Variants of a minibinder against a cyclophilin TM1367-like protein

The target is a cyclophilin TM1367-like domain-containing protein from Candidatus Bathyarchaeota.

Target sequence: MAGPEGGHGGRRGREDRQIRSGPALGGARLSGGISKTPIRIRVAGLGEAEGEFVRFYAPLTVETLLRGLPLEGRAHPTRGGCSFIVGIKRGEEKSVRKVEAGTIAYWPMGDALCIFHSPASTYSPVNRVGRVTKNLDLIKGITSGARISIERL

Starting binder sequence: MTEEERKEKLLRELEVILKTKIKKQREKGLPEDIIRYLMELIVQDEFYANGLEIPPDVVRRFVSFVMQ

Predicted complex (target, then binder):
Amino acid sequence: MAGPEGGHGGRRGREDRQIRSGPALGGARLSGGISKTPIRIRVAGLGEAEGEFVRFYAPLTVETLLRGLPLEGRAHPTRGGCSFIVGIKRGEEKSVRKVEAGTIAYWPMGDALCIFHSPASTYSPVNRVGRVTKNLDLIKGITSGARISIERL
Amino acid sequence: MTEEERKEKLLRELEVILKTKIKKQREKGLPEDIIRYLMELIVQDEFYANGLEIPPDVVRRFVSFVMQ
Repeated sequence: MAGPEGGHGGRRGREDRQIRSGPALGGARLSGGISKTPIRIRVAGLGEAEGEFVRFYAPLTVETLLRGLPLEGRAHPTRGGCSFIVGIKRGEEKSVRKVEAGTIAYWPMGDALCIFHSPASTYSPVNRVGRVTKNLDLIKGITSGARISIERL
Repeated sequence: MTEEERKEKLLRELEVILKTKIKKQREKGLPEDIIRYLMELIVQDEFYANGLEIPPDVVRRFVSFVMQ
């Protein structure tokens, strides 16, 4: 598959969309609290799915994504999933080259969030950040340019 | 400026930007199919960021043109 899942974007420094000011979680909560954050995945004209970000998969990457919610973009399908640029510009963190169906991962090469509906081997390493928990089949219906958003439930 | 004029201007700007990126990625040895996917992602994202729509087949043809 090694599908061309995502890649670096030459984004013109649009970091304000990816970083929003918000309260830091309290130290006690960060140290012992929220390990999974429920999310809604919406695809305009197609429907909704649910999932979760999972902190221990890639704590720093997940923290950055959480601070940037809601995430929005235009999805581009690959074999096994889809991707959209999120603009967080992070490197590898506990990265893997193989993912199972339902995996949500960040792809540093494309600066993109990927959602896999099928098992895949990636061209370059990805950081797992979560999983789809309901309606994974929605992801199979995503066509190029579909408006996709991720928001906290 | 009309929406079509805005789209045409954006494509002209993207042509320049993408040609530079493609050259650098080829120098790094990335496979052509990966470069294509990355360029299509960028075009989709830039149109989204500008509030503009672009049909997927136009994106594919534009990127093919730029990569030749």

All structures and outcomes here are computed predictions, not measurements, and real binding may differ.

The first trial makes the swaps L41P/D45T in the starting design, which serves as the reference. Both sit in the binder's second helix, where L41 rests against target H76, S83 and I85, and D45 touches target I85 and forms a salt bridge with target R11. Predicted binding is greatly reduced, and the pair is dropped. The binder shifts, P41 loses S83, and T45 only grazes I85, without the salt bridge. Proline probably distorts the helix, and threonine lacks the charge to pair with arginine, but their effects cannot be separated.

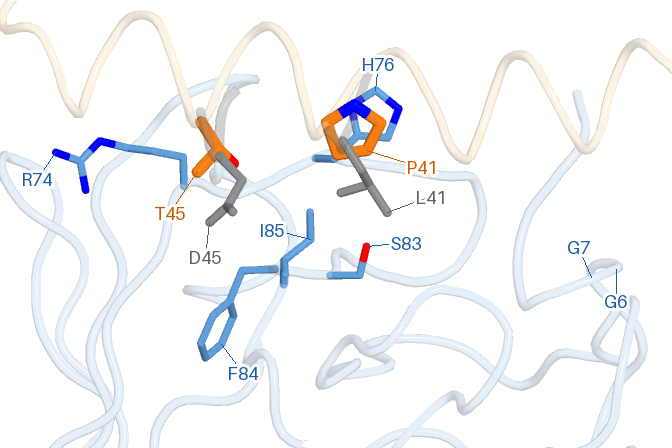
L41P/D45T beside target H76, S83 and I85, with old side chains in gray, new ones in orange and target residues in blue. In every panel, a dashed line is a polar contact in that particular model; the discussion ignores those that don't recur across predictions.

The second trial, L38Y, replaces a second-helix leucine that lies against target G6, G7 and W107. The variant is expected to be a much weaker binder, so leucine stays. In an altered pose, the tyrosine gives up those partners and meets target G110, which suggests that its rigid ring does not fit the space beside W107.

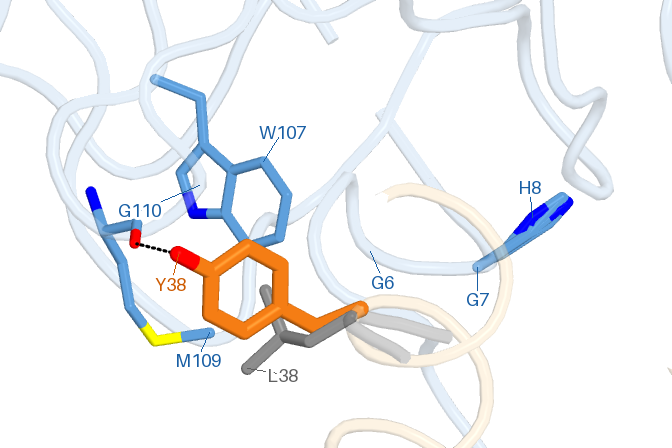
L38Y with target G6, G7, W107 and G110.

Farther along the helix, Y48S removes a ring that contacts target E72, G73 and R74 and hydrogen bonds to E72. Predicted binding is essentially unchanged, and the reference stands. The serine merely brushes R74, the pose moves, and binder Q44 loses its hydrogen bond to target S144. Despite its contacts, the tyrosine seems to bring little net benefit.

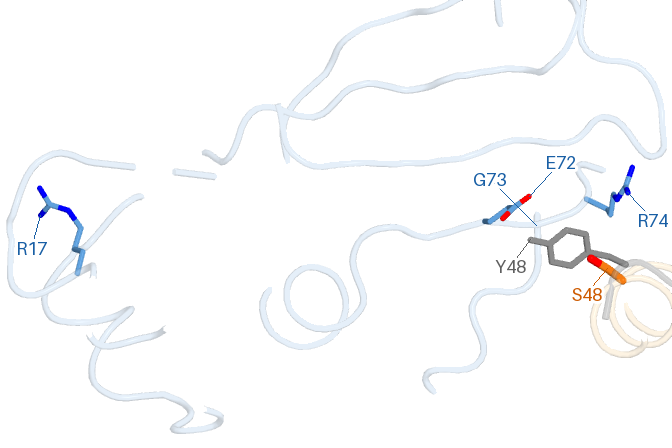
Y48S with target E72, G73 and R74.

The fourth trial is I34E, near the start of the second helix, where isoleucine touches target P4 and Y123. Predicted binding is sharply reduced, and the swap is discarded. The variant cannot be placed reliably on the target, so its contacts are unknown. A likely cause is the cost of stripping water from a carboxylate to set it against proline and tyrosine rings.

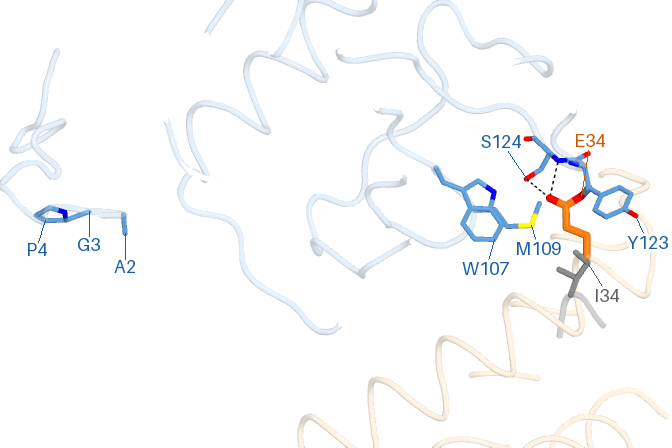
I34E among target P4, W107, M109 and Y123.

D33E/L38F combines a change at binder D33, which has no stable target contact, with another replacement of the leucine beside target G6, G7 and W107. A far weaker binder is expected, and neither swap is kept. E33 finds no steady partner, while F38 meets target G110 in a displaced pose that lacks the hydrogen bond from binder Q44 to target S144. The resemblance to L38Y points to the aromatic ring, although this trial does not isolate it.

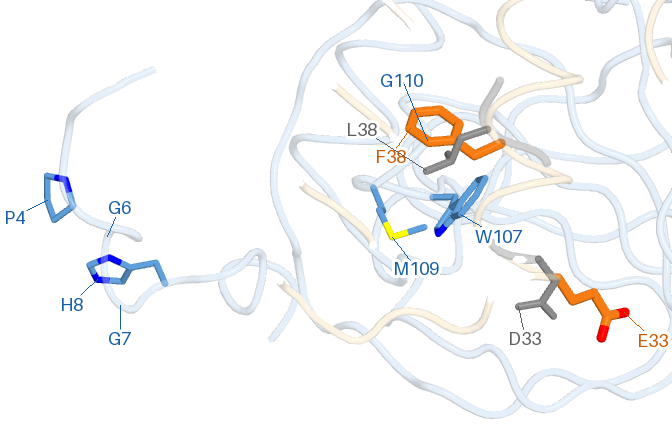
D33E/L38F with target G6, G7, W107 and G110.

The sixth trial, L10I, alters a first-helix residue that makes no consistent contact with the target. Predicted binding stays about the same, as does the reference. The isoleucine also lacks a target partner, though the pose adjusts so that binder Y37 reaches target G3 and binder L38 leaves target G6. A similar hydrophobic side chain appears to serve equally well here.

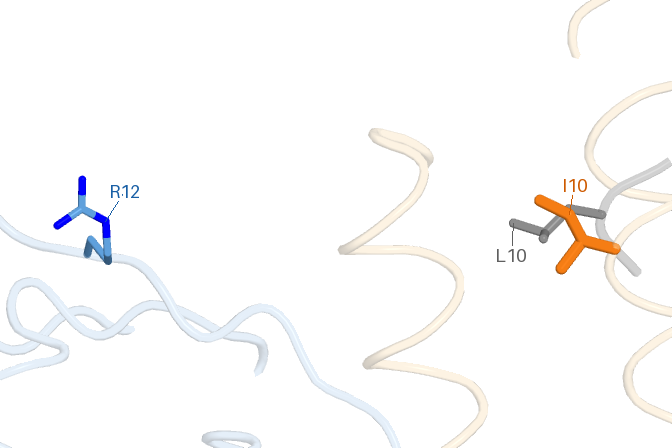
L10I shown with target R12.

Q44K replaces the second-helix glutamine that hydrogen bonds to S144 in a target loop. Predicted binding is greatly reduced, and glutamine is retained. No dependable bound arrangement emerges. Loss of the hydrogen bond is probably not the whole reason, since it also disappears with Y48S at no evident cost. Lysine's length, or its positive charge near target R74, may be the greater problem.

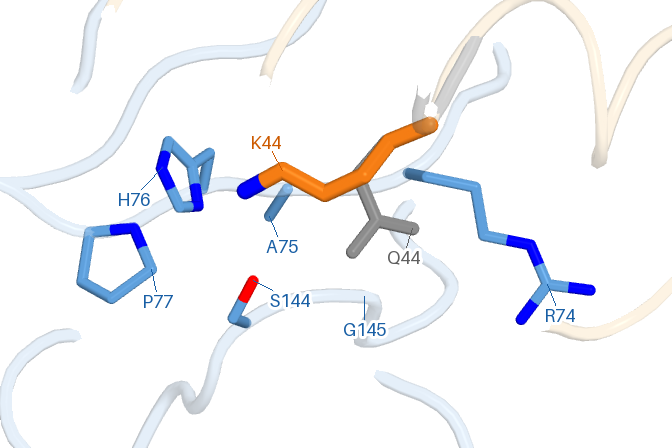
Q44K laid onto the reference pose, with target R74, H76, S144 and G145.

The eighth trial is Y37N. This second-helix tyrosine lies among target E5, G6, H76, P77, T78, S83 and W107, hydrogen bonding to S83 and to the backbone of H76. The variant is expected to bind much more weakly and is set aside. Its position on the target is uncertain. Asparagine can form hydrogen bonds, but is presumably too short to reach the same partners or fill the ring's space.

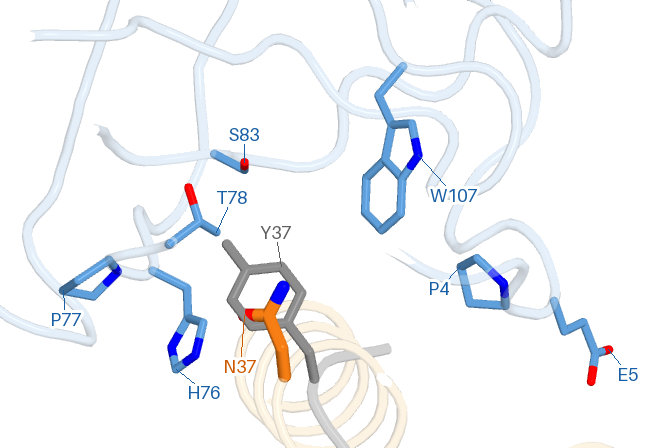
Y37N with target H76, P77, T78, S83 and W107.

L30I changes the loop between the binder's first two helices, where leucine only skims target M109 and Y123. Predicted binding is improved, and this variant becomes the reference. The binder resettles with I30 against both residues, while binder L38 loses target G6. Isoleucine branches closer to the backbone than leucine, which may present its nonpolar surface better to the methionine and the aromatic ring.

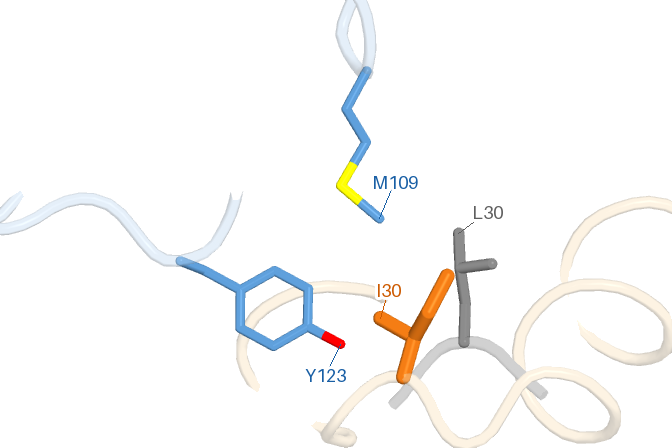
L30I beside target M109 and Y123.

The tenth trial repeats Y37N in the new reference, where the tyrosine touches target H76, P77, T78, S83 and W107 and keeps its hydrogen bonds. Predicted binding is again severely reduced, so Y37 remains. The pose changes, and the asparagine makes only a glancing contact with H76, supporting the idea that a short polar side chain cannot span this site.

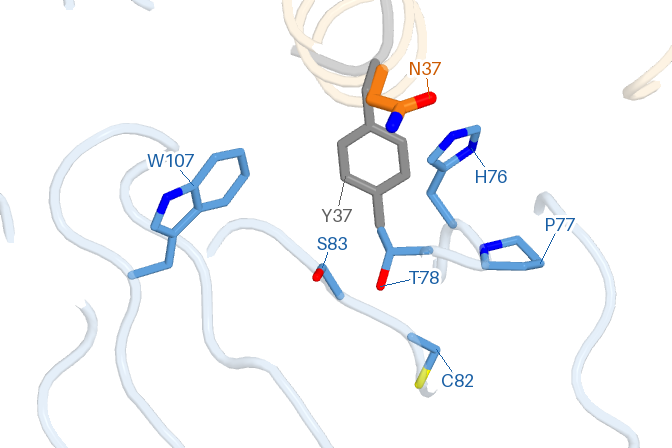
Y37N in the I30 background, with target H76, T78, S83 and W107.

I30V/A49K shortens the loop residue lying on target M109 and Y123 and replaces a second-helix alanine that has no steady contact in this reference. The result is expected to be a stronger binder, and both swaps pass into the reference. V30 keeps the same partners, and K49 has no persistent contact. As the pose shifts, binder D33 gains target A2, and binder Y37 gains target A2 and G3 but loses P77. Valine preserves the branching of isoleucine, which may suit this patch, but the gain cannot be assigned to either swap.

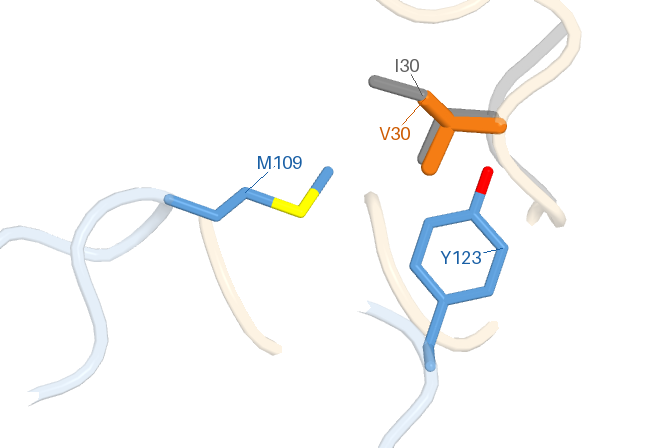
The I30V swap with target M109 and Y123.

In the twelfth trial, L41F/P56Q replaces the leucine lying on target H76, S83 and I85 and a third-helix proline that touches target S144. Predicted binding falls steeply, and the pair is rejected. There is no reliable pose to inspect. Phenylalanine may crowd the target's strands, or glutamine may lose the compact fit of proline, and either could account for the result.

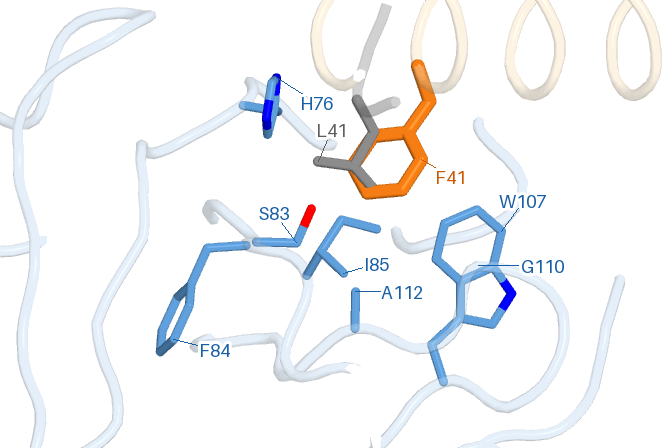
The L41F swap with target H76, S83, I85 and W107.

K23E/L38M reverses a first-helix charge that has no stable target partner and changes binder L38, which now sits against target W107 and M109. Predicted binding is effectively unchanged, and the reference is kept. M38 holds the same partners, although binder I34 loses its contact with M109. Flexible methionine can probably adapt to the space that leucine occupies.

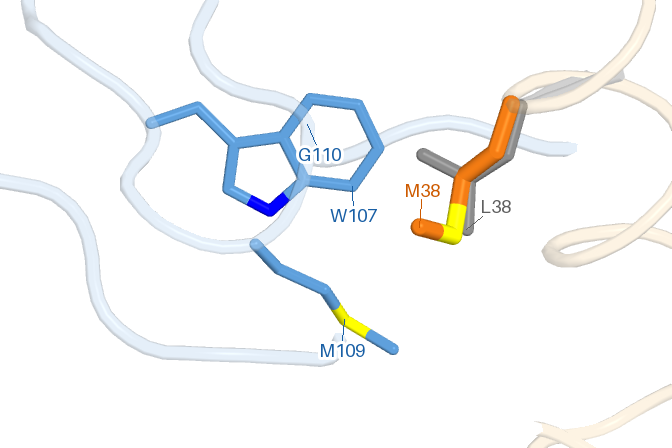
The L38M swap of K23E/L38M, with target W107, M109 and G110.

The fourteenth trial makes L38M alone, at the same contact with target W107 and M109. The variant is expected to bind about as well as the reference and is not adopted. Methionine again preserves the packing. Read with the preceding trial, this suggests that K23E and L38M are each roughly neutral, with neither masking the other.

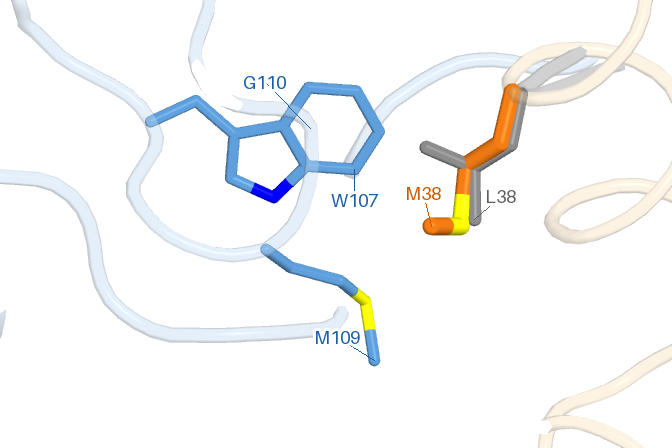
L38M alone, with target W107, M109 and G110.

Y37F/R60P removes the hydroxyl from the tyrosine that hydrogen bonds to target S83 and the H76 backbone, and puts proline at a third-helix position without steady target contact. Predicted binding is reduced, so neither swap is carried forward. In a shifted pose, F37 touches target P4, E5, H76, T78 and W107 but makes no hydrogen bonds. Their loss may be responsible, as may strain from a proline within a helix.

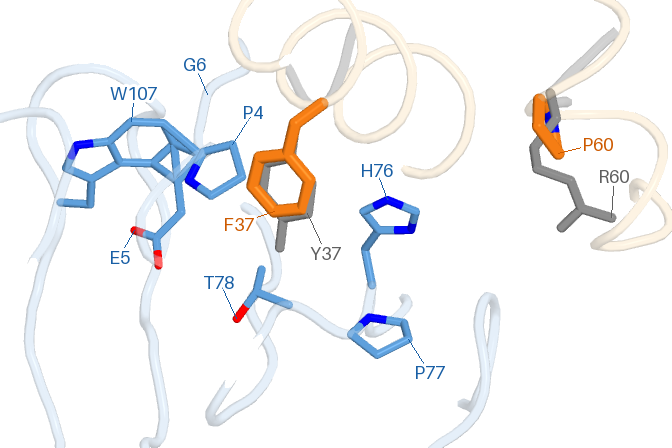
Y37F/R60P with target P4, E5, H76, T78 and W107.

The sixteenth trial, L38N/I42V, changes the leucine against target W107 and M109 and an isoleucine one turn along that scarcely reaches target I85. A weaker binder is expected, and the reference holds. N38 keeps W107 but loses M109, while V42 remains at the edge of I85. A shorter, polar residue on this nonpolar patch is the likelier cause, though a contribution from I42V cannot be excluded.

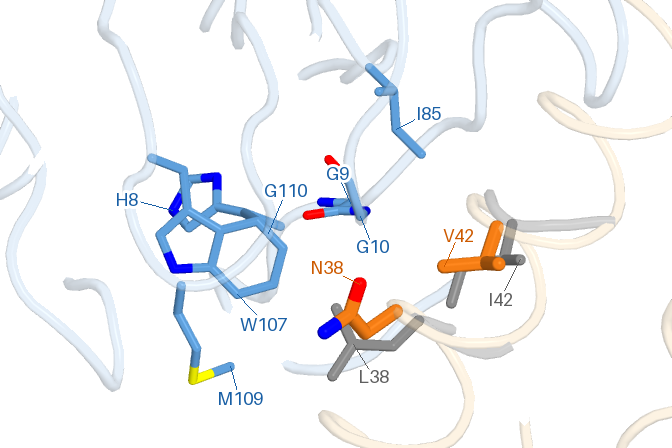
L38N/I42V with target I85, W107 and M109.

Y37F is next made alone. The reference tyrosine contacts target A2, G3, H76, T78, S83 and W107, with hydrogen bonds to S83 and the H76 backbone. Predicted binding is reduced, and tyrosine stays. Phenylalanine retains all that packing and adds target P4, but the hydrogen bonds are gone. The hydroxyl therefore seems to matter in its own right, and the larger losses with asparagine suggest that the ring matters too.

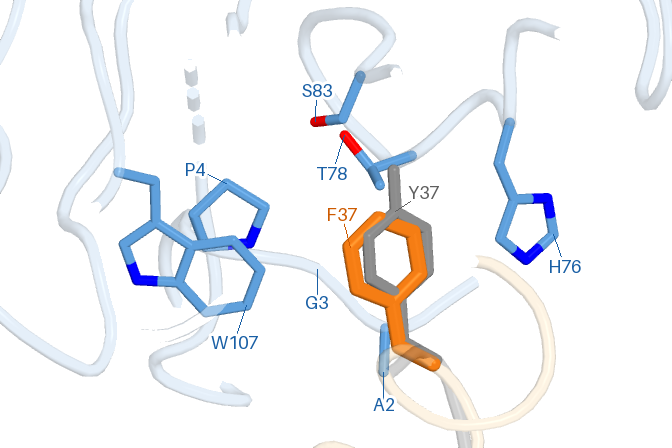
Y37F with target P4, H76, T78, S83 and W107.

The eighteenth trial, Y48G, removes the side chain that lies along target E72, G73 and R74 and hydrogen bonds to E72. Predicted binding is improved, making this variant the reference. G48 hardly reaches R74, but binder Y37 regains target P77 and binder Q44 now touches target G145. The helix may settle better without a side chain here. Since serine gave no gain in the starting design, the benefit may depend on glycine itself or on the intervening swaps, and the contacts do not settle which.

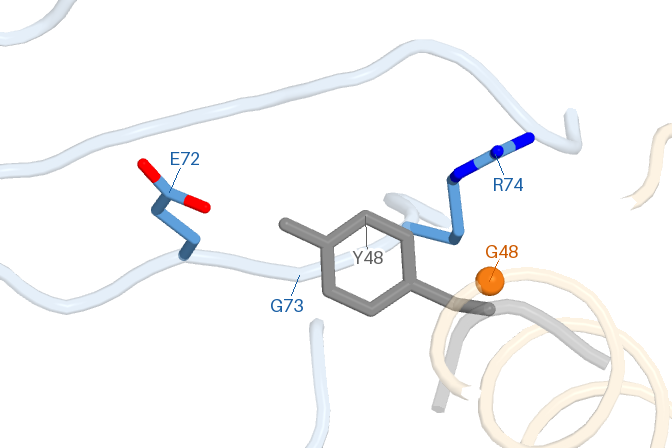
Y48G with target E72, G73 and R74.

The best design overall carries L30V/Y48G/A49K relative to the start. It is expected to be a much stronger binder than the starting design, and its interface is predicted with confidence.

Final binder sequence: MTEEERKEKLLRELEVILKTKIKKQREKGVPEDIIRYLMELIVQDEFGKNGLEIPPDVVRRFVSFVMQ

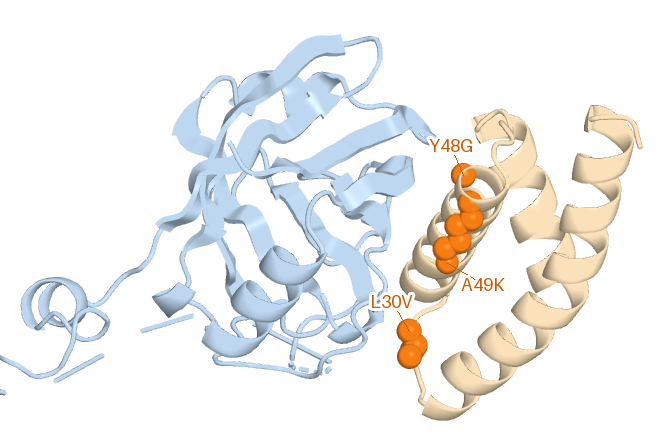
The whole final complex, with the target in pale blue, the binder in pale orange and the changes L30V/Y48G/A49K as orange spheres.

Against this target, the predictions favor an interface carried by the binder's second helix. Position 37 calls for tyrosine, whose ring lies among target H76, P77, T78 and W107 while its hydroxyl bonds to target S83 and the H76 backbone. Beside it, the target patch of W107, M109 and Y123 suits moderately sized nonpolar binder residues: valine or isoleucine at 30, isoleucine at 34, and leucine or methionine at 38. Glutamine at 44 is favored over lysine beside target S144 and G145.

Binder L41 and D45 against target I85, and binder P56 against target S144, appear worth keeping, although they were changed only in paired swaps. The modelled interface also includes binder P31 on target Y123, a hydrogen bond from binder E40 to target H76, and salt bridges from binder E53 to target R74 and R147, none tested by a swap. Position 48 needs no large side chain, and glycine is favored over tyrosine there in the final background.

The predictions argue against shortening binder Y37 or removing its hydroxyl, and against glutamate at 34, lysine at 44 or an aromatic ring at 38. On the less certain evidence of paired swaps, they also disfavor a small polar residue at 38 and either proline or a bulky ring at 41.